Target, a DUF4826 family protein from Alteromonadaceae: MTEQAKNMTQEQVAEWVRAQLQKSSQFLAEKGIVVETVKMEESRYLAPWVTIWKVKSRDGKYYWAVSGDMPSDVLPLSAAKDPRAVLRHLSLNWQMKADDLQQSMPNDPTQQEFAKLLITKAHLLYDISEQDEVWKHG

Starting minibinder: SDEVYKEARKLLIELRDAVREGKLEKVEEVLKRMEEFLKKYGQFNEKVFKRLRRRIKSNNKNPSDREIKMFVRFLSDQIEYLAELQ

The two are predicted to dock like this:
């Protein structure tokens, strides 16, 4: 546990979680996905790092939406069976995206900095996914 | 679906064993079979396999490499999920 996680009250965690859902909903809306229902019982909240939301859109499709101290992202439901698998899937996706950016845009310093961020956060997601204590209740 | 699940688990176990033991030729043999299996069910991701093969060749046969472990976990999740859906 980080010192930030140790110092958060239950109310601070709840506020942060709500902010992440807003962040995910906004990210999805920008992609044309309008959230209808959040499946709270299948979602996971790991303050202060990441939230993983199972959502149903108005088009009837389900998605995994991710937000936190990291870029937001989305996966179709078929990409992962549970939040642990979502983190592993995004970890790999973000490393591949970083490689593509580094190769296709080597002279763009903004894109190179974004690629470095993706690699850093991909490693964080993988490390969280490997902590058995985090996942042993579900 | 029972046959799909059995094949998926066999491929997963063989991959993890080959990686754990540092047997690079065996890892490639298993990856070829995983590719054929995933293609059969429309789930093959060429970019993932290309990156994994490149990492294995450059890794100096280190089975503890972080990226190799990440790929193995991803493939394990993908194959297990595919088997559950079949």
């Amino acid at each position: 546990m980080t010192e930030q996680a140790k110092n958060m009250t239950q109310e601070q965690v709840a506020e942060w979680v709500r902010a992440q859902l807003q962040k995910s909903s906004q990210f999805l809306a920008e992609k044309g996905i309008v959230v209808e229902t959040v499946k709270m019982e299948e979602s996971r909240y790991l303050a202060p790092w990441v939230t993983i939301w199972k959502v149903k859109s108005r088009d009837g499709k389900y998605y995994w939406a991710v937000s936190g101290d990291m870029p937001s992202d989305v996966l179709p439901l078929s990409a992962a069976k549970d939040p642990r698998a979502v983190l592993r899937h995004l970890s790999l996706n973000w490393q591949m995206k970083a490689d593509d950016l580094q190769q296709s845009m080597p002279n763009d310093p903004t894109q190179q900095e974004f690629a470095k961020l993706l690699i850093t956060k991909a490693h964080l997601l993988y490390d969280i996914s490997e902590q058995d204590e985090v996942w042993k209740h579900g | 679906s029972d046959e799909v699940y059995k094949e998926a688990r066999k491929l997963l176990i063989e991959l993890r064993d080959a990686v754990r033991e540092g047997k690079l030729e065996k890892v490639e043999e298993v990856l070829k079979r995983m590719e054929e299996f995933l293609k059969k069910y429309g789930q093959f991701n060429e970019k993932v396999f290309k990156r994994l093969r490149r990492r294995i060749k450059s890794n100096n046969k280190n089975p503890s490499d972080r990226e190799i472990k990440m790929f193995v976990r991803f493939l394990s999740d993908q194959i297990e999920y595919l088997a559950e859906l079949q």

All structures and changes in binding described here were computed, and none was measured.

## Round 1

Y5L/K69Q/F74Y was predicted to be advantageous and became the template, the design on which further edits were made. On binder helix 4, Tyr74 lay against target His89 and Leu92 as Phe74 had, keeping the ring and adding a hydroxyl. Binder position 69 only grazed target Tyr126 before and after, and position 5, on helix 1, had no lasting contact.

Elsewhere, binder Glu84 settled against target Lys81, while binder Glu80 lost its salt bridge to that lysine and binder Arg51 lost its hydrogen bond to target Gln95. These contacts did not clearly explain the gain, and no single edit could be credited.

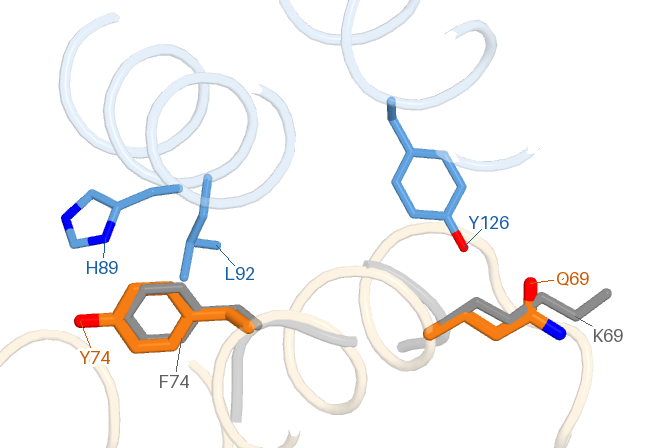
F74Y and K69Q with target His89, Leu92 and Tyr126, showing old side chains in gray, new ones in orange and target residues in blue. The close-ups each come from a single predicted structure, whose polar contacts are dashed; a bond that most other predictions lack is treated as absent in the text.

## Round 2

With M70Q/Y81F/E84K, the modelled interaction got weaker, and the template was kept. All three edits lay on helix 4. Binder Gln70 formed hydrogen bonds to target Ser91 and Gln95, where methionine had packed. Phe81, lacking the tyrosine hydroxyl, lost the binder's hydrogen bond to the backbone of target Leu77. The charge reversal at binder position 84 removed a salt bridge to target Lys81. Any of these losses may have outweighed the new hydrogen bonds.

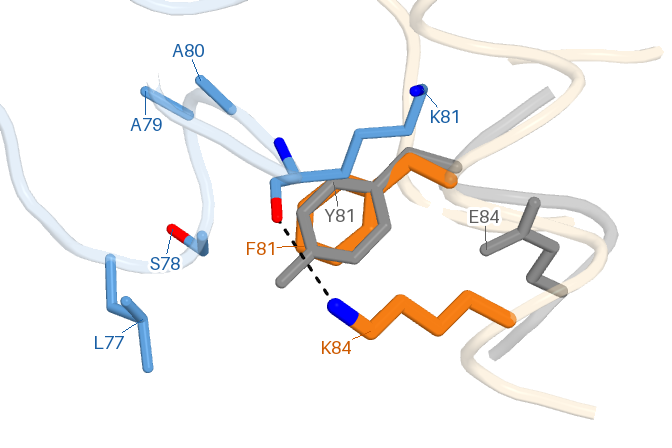
Y81F and E84K beside target Leu77, Ser78, Ala79, Ala80 and Lys81.

## Round 3

V48F/F71I/R73A was predicted to be tolerated, with no clear gain, and was not carried forward. Binder Phe48, on helix 3, still met target Leu92 and Met96, and Ile71, on helix 4, still met Leu92. Trimming binder Arg73 to alanine removed a salt bridge to target Glu130, but also took a positive charge away from target Arg88, so the effects may have offset each other. Binder Arg54 and Arg55 gained salt bridges to target Asp100 and Asp99, respectively, as Arg51 lost its bridge to Asp99.

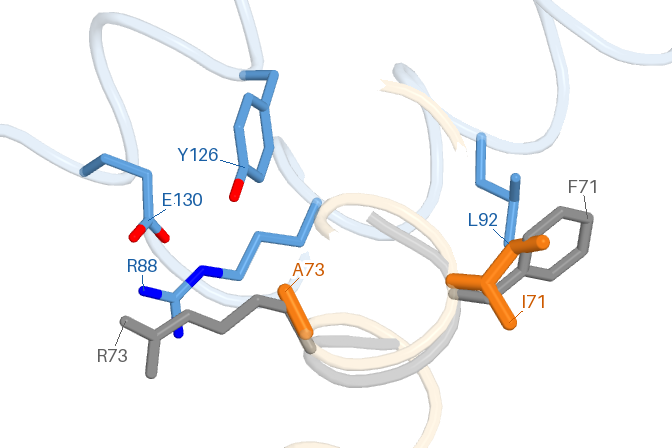
R73A and F71I with target Arg88, Leu92, Tyr126 and Glu130.

## Round 4

E67Y made the modelled interaction stronger and entered the template. Binder Glu67, on helix 4, had held a negative charge close to target Asp99. Tyrosine instead formed a hydrogen bond to Asp99 and rested against it and target Leu92, Gln95 and Met96. Replacing a likely repulsion with a hydrogen bond donor and a broad ring probably explained the gain, which came even though binder Arg51 lost its salt bridge to Asp99.

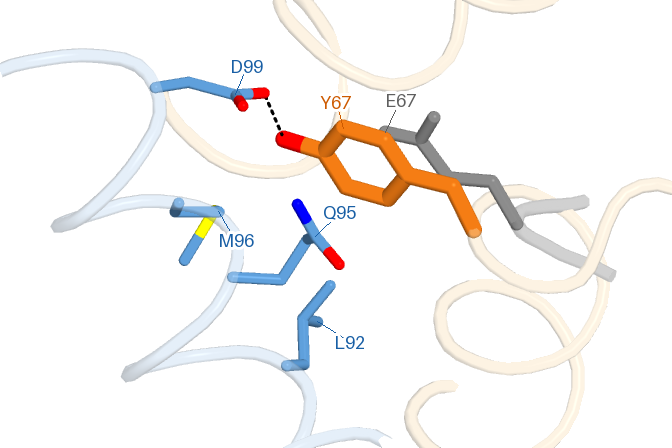
E67Y with target Leu92, Gln95, Met96 and Asp99.

## Round 5

Y81R was predicted to be damaging and was dropped. Near the end of binder helix 4, Tyr81 had lain along target Ser78, Ala80 and Lys81 and formed a hydrogen bond to the Leu77 backbone. Arginine bonded to the Ser78 backbone and packed only against that residue. The flat ring probably covered this stretch better than a flexible chain, whose positive charge may also have been unwelcome near target Lys81.

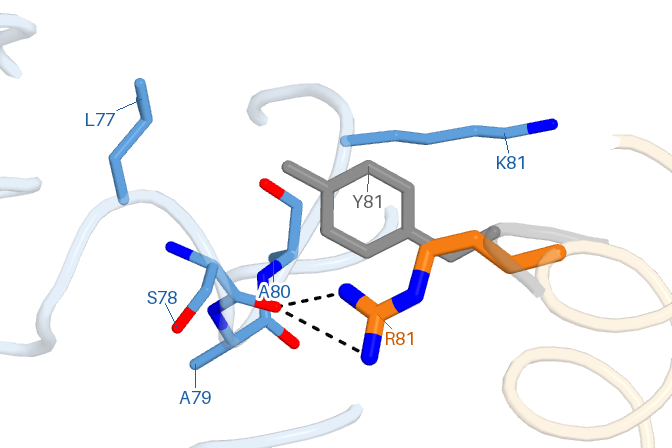
Y81R beside target Leu77, Ser78, Ala79, Ala80 and Lys81.

## Round 6

The modelled interaction became much weaker with M70Q/R73E/E80R, so the template stood. The binder could not be placed reliably, leaving only the old helix 4 contacts to interpret. Binder Met70 had nestled among target Ser91, Gln95, His123 and Tyr126, binder Arg73 had paired with target Glu130, and binder Glu80 had brushed target Lys81. Both charge reversals could have brought like charges together, compounding any loss of methionine packing.

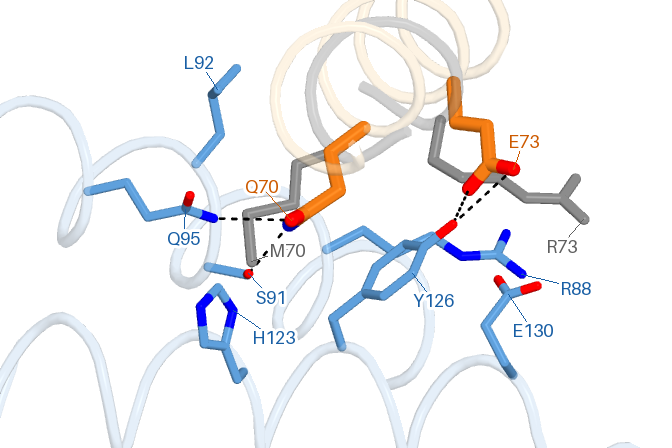
M70Q and R73E with target Arg88, Ser91, Leu92, Gln95, His123, Tyr126 and Glu130.

## Round 7

Y74N weakened the modelled interaction and was not kept. Binder Asn74 still touched target Leu92, but exchanged the ring's packing against target His89 for a hydrogen bond. Binder Tyr67 also lost its hold on target Asp99, which gained a salt bridge from binder Arg55. Since both phenylalanine and tyrosine had covered His89 and Leu92, aromatic bulk seemed to suit this site better than a small polar group.

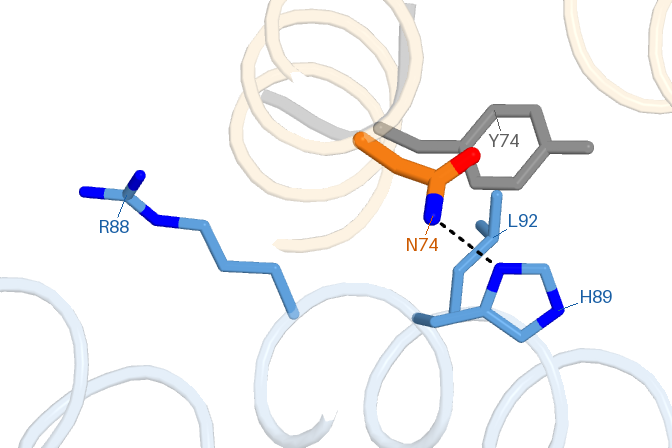
Y74N with target Arg88, His89 and Leu92.

## Round 8

R51Q/Y67M/F71W was predicted to be severely damaging and was set aside. On binder helix 3, Gln51 stayed against target Met96 but offered target Asp100 a hydrogen bond in place of a salt bridge. Binder Met67 reached only target Gln95, giving up Leu92, Met96 and Asp99. Binder Trp71 met Leu92 as phenylalanine had. The reduced coverage at position 67 was a plausible cause, though it could not be separated from the lost charge or the larger ring.

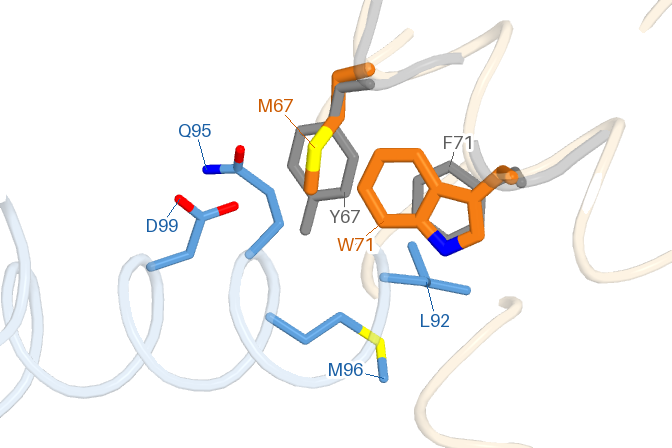
Y67M and F71W with target Leu92, Gln95, Met96 and Asp99.

## Round 9

R66E/Q69E/E84D left the modelled interaction far weaker and the template unchanged. No dependable arrangement of the complex emerged. In the template, Arg66 on binder helix 4 had lain against target His123 and Tyr126, with a hydrogen bond to His123 and a salt bridge to Asp127. Glutamates at binder positions 66 and 69 may have repelled that aspartate, and the shorter Asp84 may have reached target Lys81 less easily.

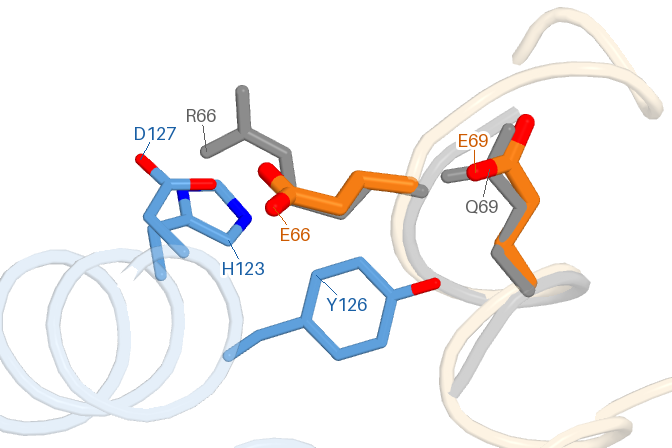
R66E and Q69E with target His123, Tyr126 and Asp127.

## Round 10

Y67W was predicted to be damaging, so tyrosine stayed. Binder Trp67 preserved the contacts with target Leu92, Gln95 and Met96 and still donated a hydrogen bond to Asp99. It no longer packed against that aspartate, however, and binder Val48 lost touch with target Leu92. The differences were modest, but suggested that the larger ring fitted less well despite offering similar chemistry.

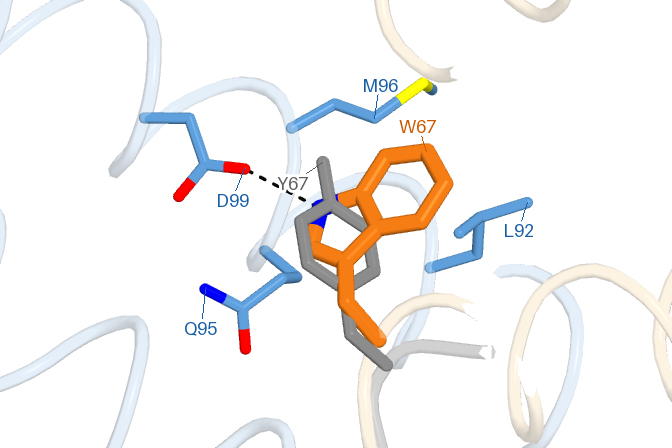
Y67W with target Leu92, Gln95, Met96 and Asp99.

## Round 11

With R51E/R66E/E80R, the modelled interaction got much weaker, and the edits were discarded. Binder Glu51 lost the salt bridge to target Asp100 and sat close to Asp99. Binder Glu66 faced target Asp127 with a like charge and no longer contacted His123. Binder Arg80 found no steady partner. Turning attraction into repulsion at two acidic sites was the likeliest explanation, although the share of each edit was unknown.

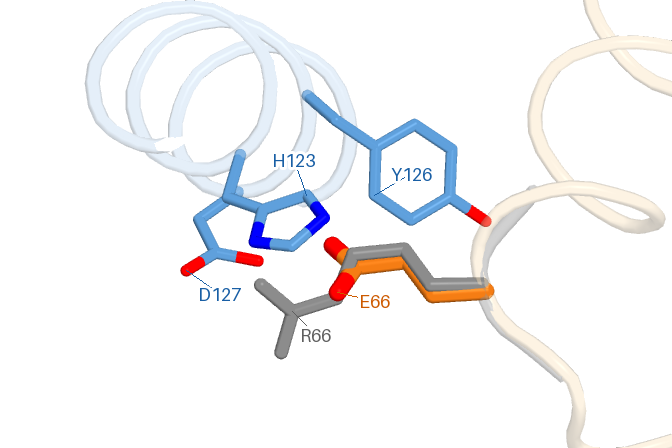
R66E with target His123, Tyr126 and Asp127.

## Round 12

Q69F/M70W was predicted to be highly damaging and was not adopted. The binder's position became too uncertain for new contacts to be read. Binder Gln69 had only skimmed target Tyr126, whereas Met70 had fitted among target Ser91, Gln95, His123 and Tyr126. A rigid tryptophan may have been too large for a space that flexible methionine could fill, though a contribution from Phe69 could not be excluded.

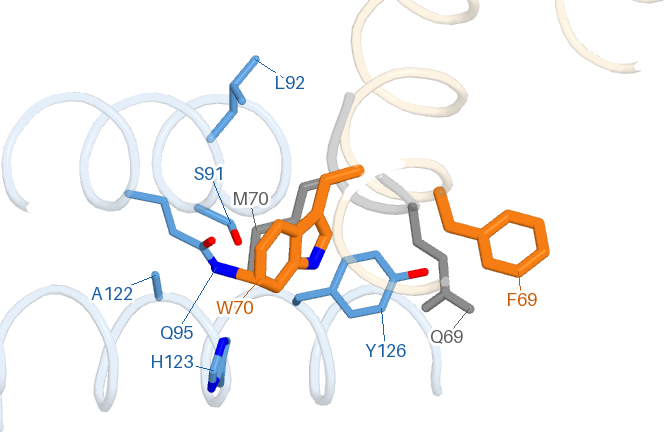
M70W and Q69F with target Ser91, Leu92, Gln95, Ala122, His123 and Tyr126.

## Round 13

Y67L alone made the modelled interaction far weaker, and the template kept its tyrosine. Like methionine in round 8, binder Leu67 touched only target Gln95, losing Leu92, Met96 and the hydrogen bond to Asp99. A regained salt bridge between binder Glu80 and target Lys81 did not compensate. Hydrophobicity alone therefore seemed insufficient here. Tryptophan, which retained a ring and a donor, had cost less.

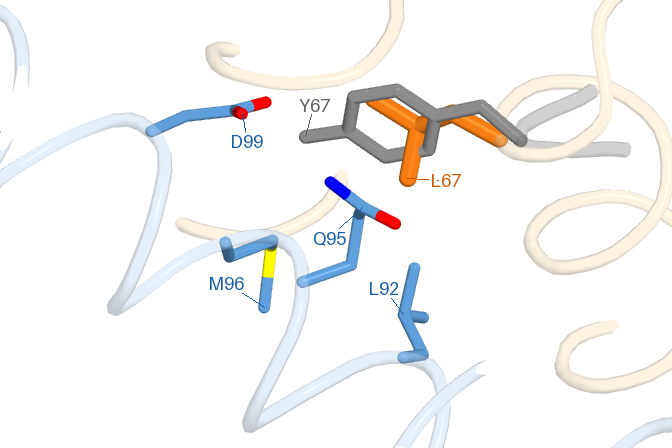
Y67L with target Leu92, Gln95, Met96 and Asp99.

## Round 14

R66E/M70I was predicted to be strongly damaging and went no further. The complex had no trustworthy geometry. Binder Glu66 could not have preserved the salt bridge to target Asp127, and the shorter, branched Ile70 may have fitted poorly between target Gln95 and Tyr126. Every design containing R66E had fared much worse than the template, but always alongside other edits, so its individual cost remained an inference.

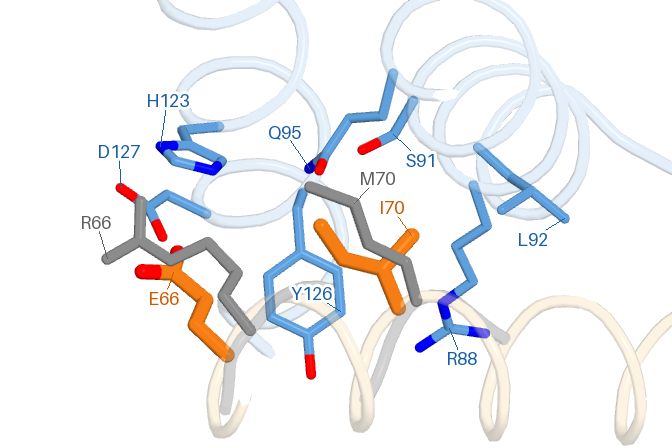
M70I and R66E with target Arg88, Ser91, Leu92, Gln95, His123, Tyr126 and Asp127.

## Round 15

The modelled interaction got stronger with R51K/R66K, which became the new template. Binder Lys51 stayed against target Met96 and formed salt bridges to both Asp99 and Asp100, where arginine had paired only with Asp100. Binder Lys66 kept the bridge to target Asp127 and the packing against His123 and Tyr126. The arginines' hydrogen bonds to the Met96 backbone and His123 disappeared, as did the contact between binder Tyr81 and target Ser78. Positive charge seemed to matter more than those bonds, and the added pairing may have helped, but neither edit was tested alone.

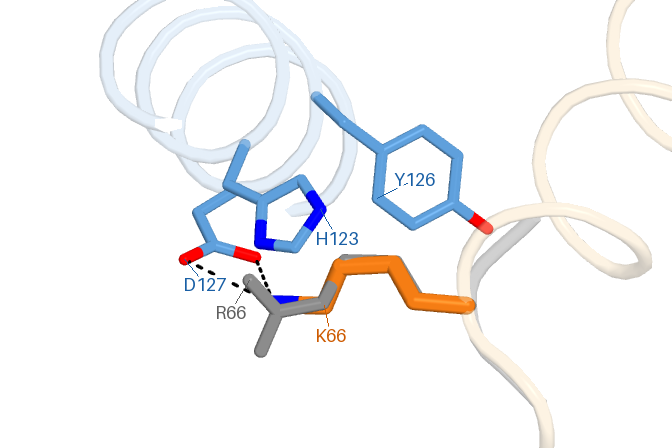
R66K with target His123, Tyr126 and Asp127.

## Round 16

P63L was predicted to be advantageous and was carried forward. Neither proline nor leucine at this binder loop position made a persistent target contact. Elsewhere, binder Phe71 gained contact with target Met96 and binder Tyr81 returned to target Ser78, while binder Gln69 lost contact with target Tyr126. The loop may have let helix 4 settle differently, but no direct contact explained the result.

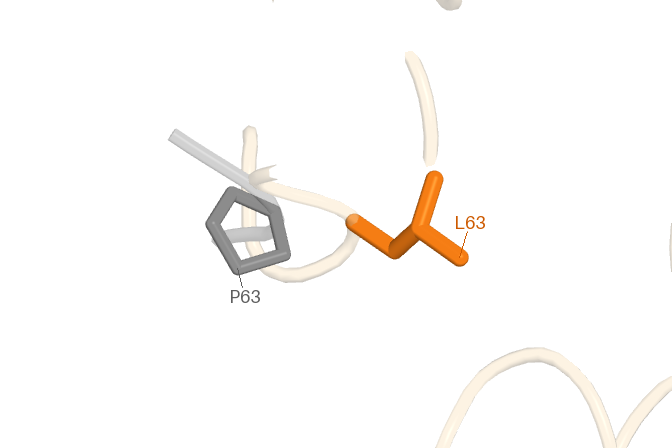
P63L in the binder, with no target residue near enough to be drawn.

## Final design

The best design came from round 16 and carried Y5L/R51K/P63L/R66K/E67Y/K69Q/F74Y. Its modelled interaction was far stronger than that of the starting minibinder, and its interface was predicted with confidence.

Final sequence: SDEVLKEARKLLIELRDAVREGKLEKVEEVLKRMEEFLKKYGQFNEKVFKKLRRRIKSNNKNLSDKYIQMFVRYLSDQIEYLAELQ

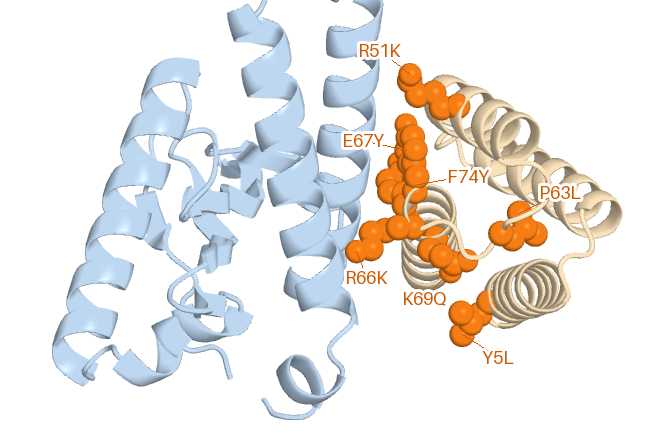
The whole final complex, with the target in pale blue, the binder in pale orange and side chains that differ from the start as orange spheres.

## What the predictions favored

Binder helix 4 carried most of the interface, and single edits there favored tyrosine at three sites. Tyr67 covered target Leu92, Gln95 and Met96 while bonding to Asp99, and was preferred to glutamate, tryptophan and leucine. Tyr74 suited target His89 and Leu92 better than asparagine did, and Tyr81 suited target Ser78, Ala80 and Lys81 better than arginine did. The binder's flexible Met70 and hydrophobic Phe71 completed the packing, though neither was changed alone.

Around this core, the predictions favored complementary charges. Binder positions 51 and 66 did best with positive side chains, with lysines facing target Asp100 and Asp127. In the final complex, binder Lys47, Arg73, Asp77 and Glu84 also paired with target Asp100, Glu130, Arg88 and Lys81, respectively, although Arg73 appeared replaceable in one combination.

The predictions argued against giving up the rings at binder positions 67, 74 and 81. On the less direct evidence of combined edits, they also disfavored acidic residues at 51 and 66, and polar, branched or bulky replacements for Met70.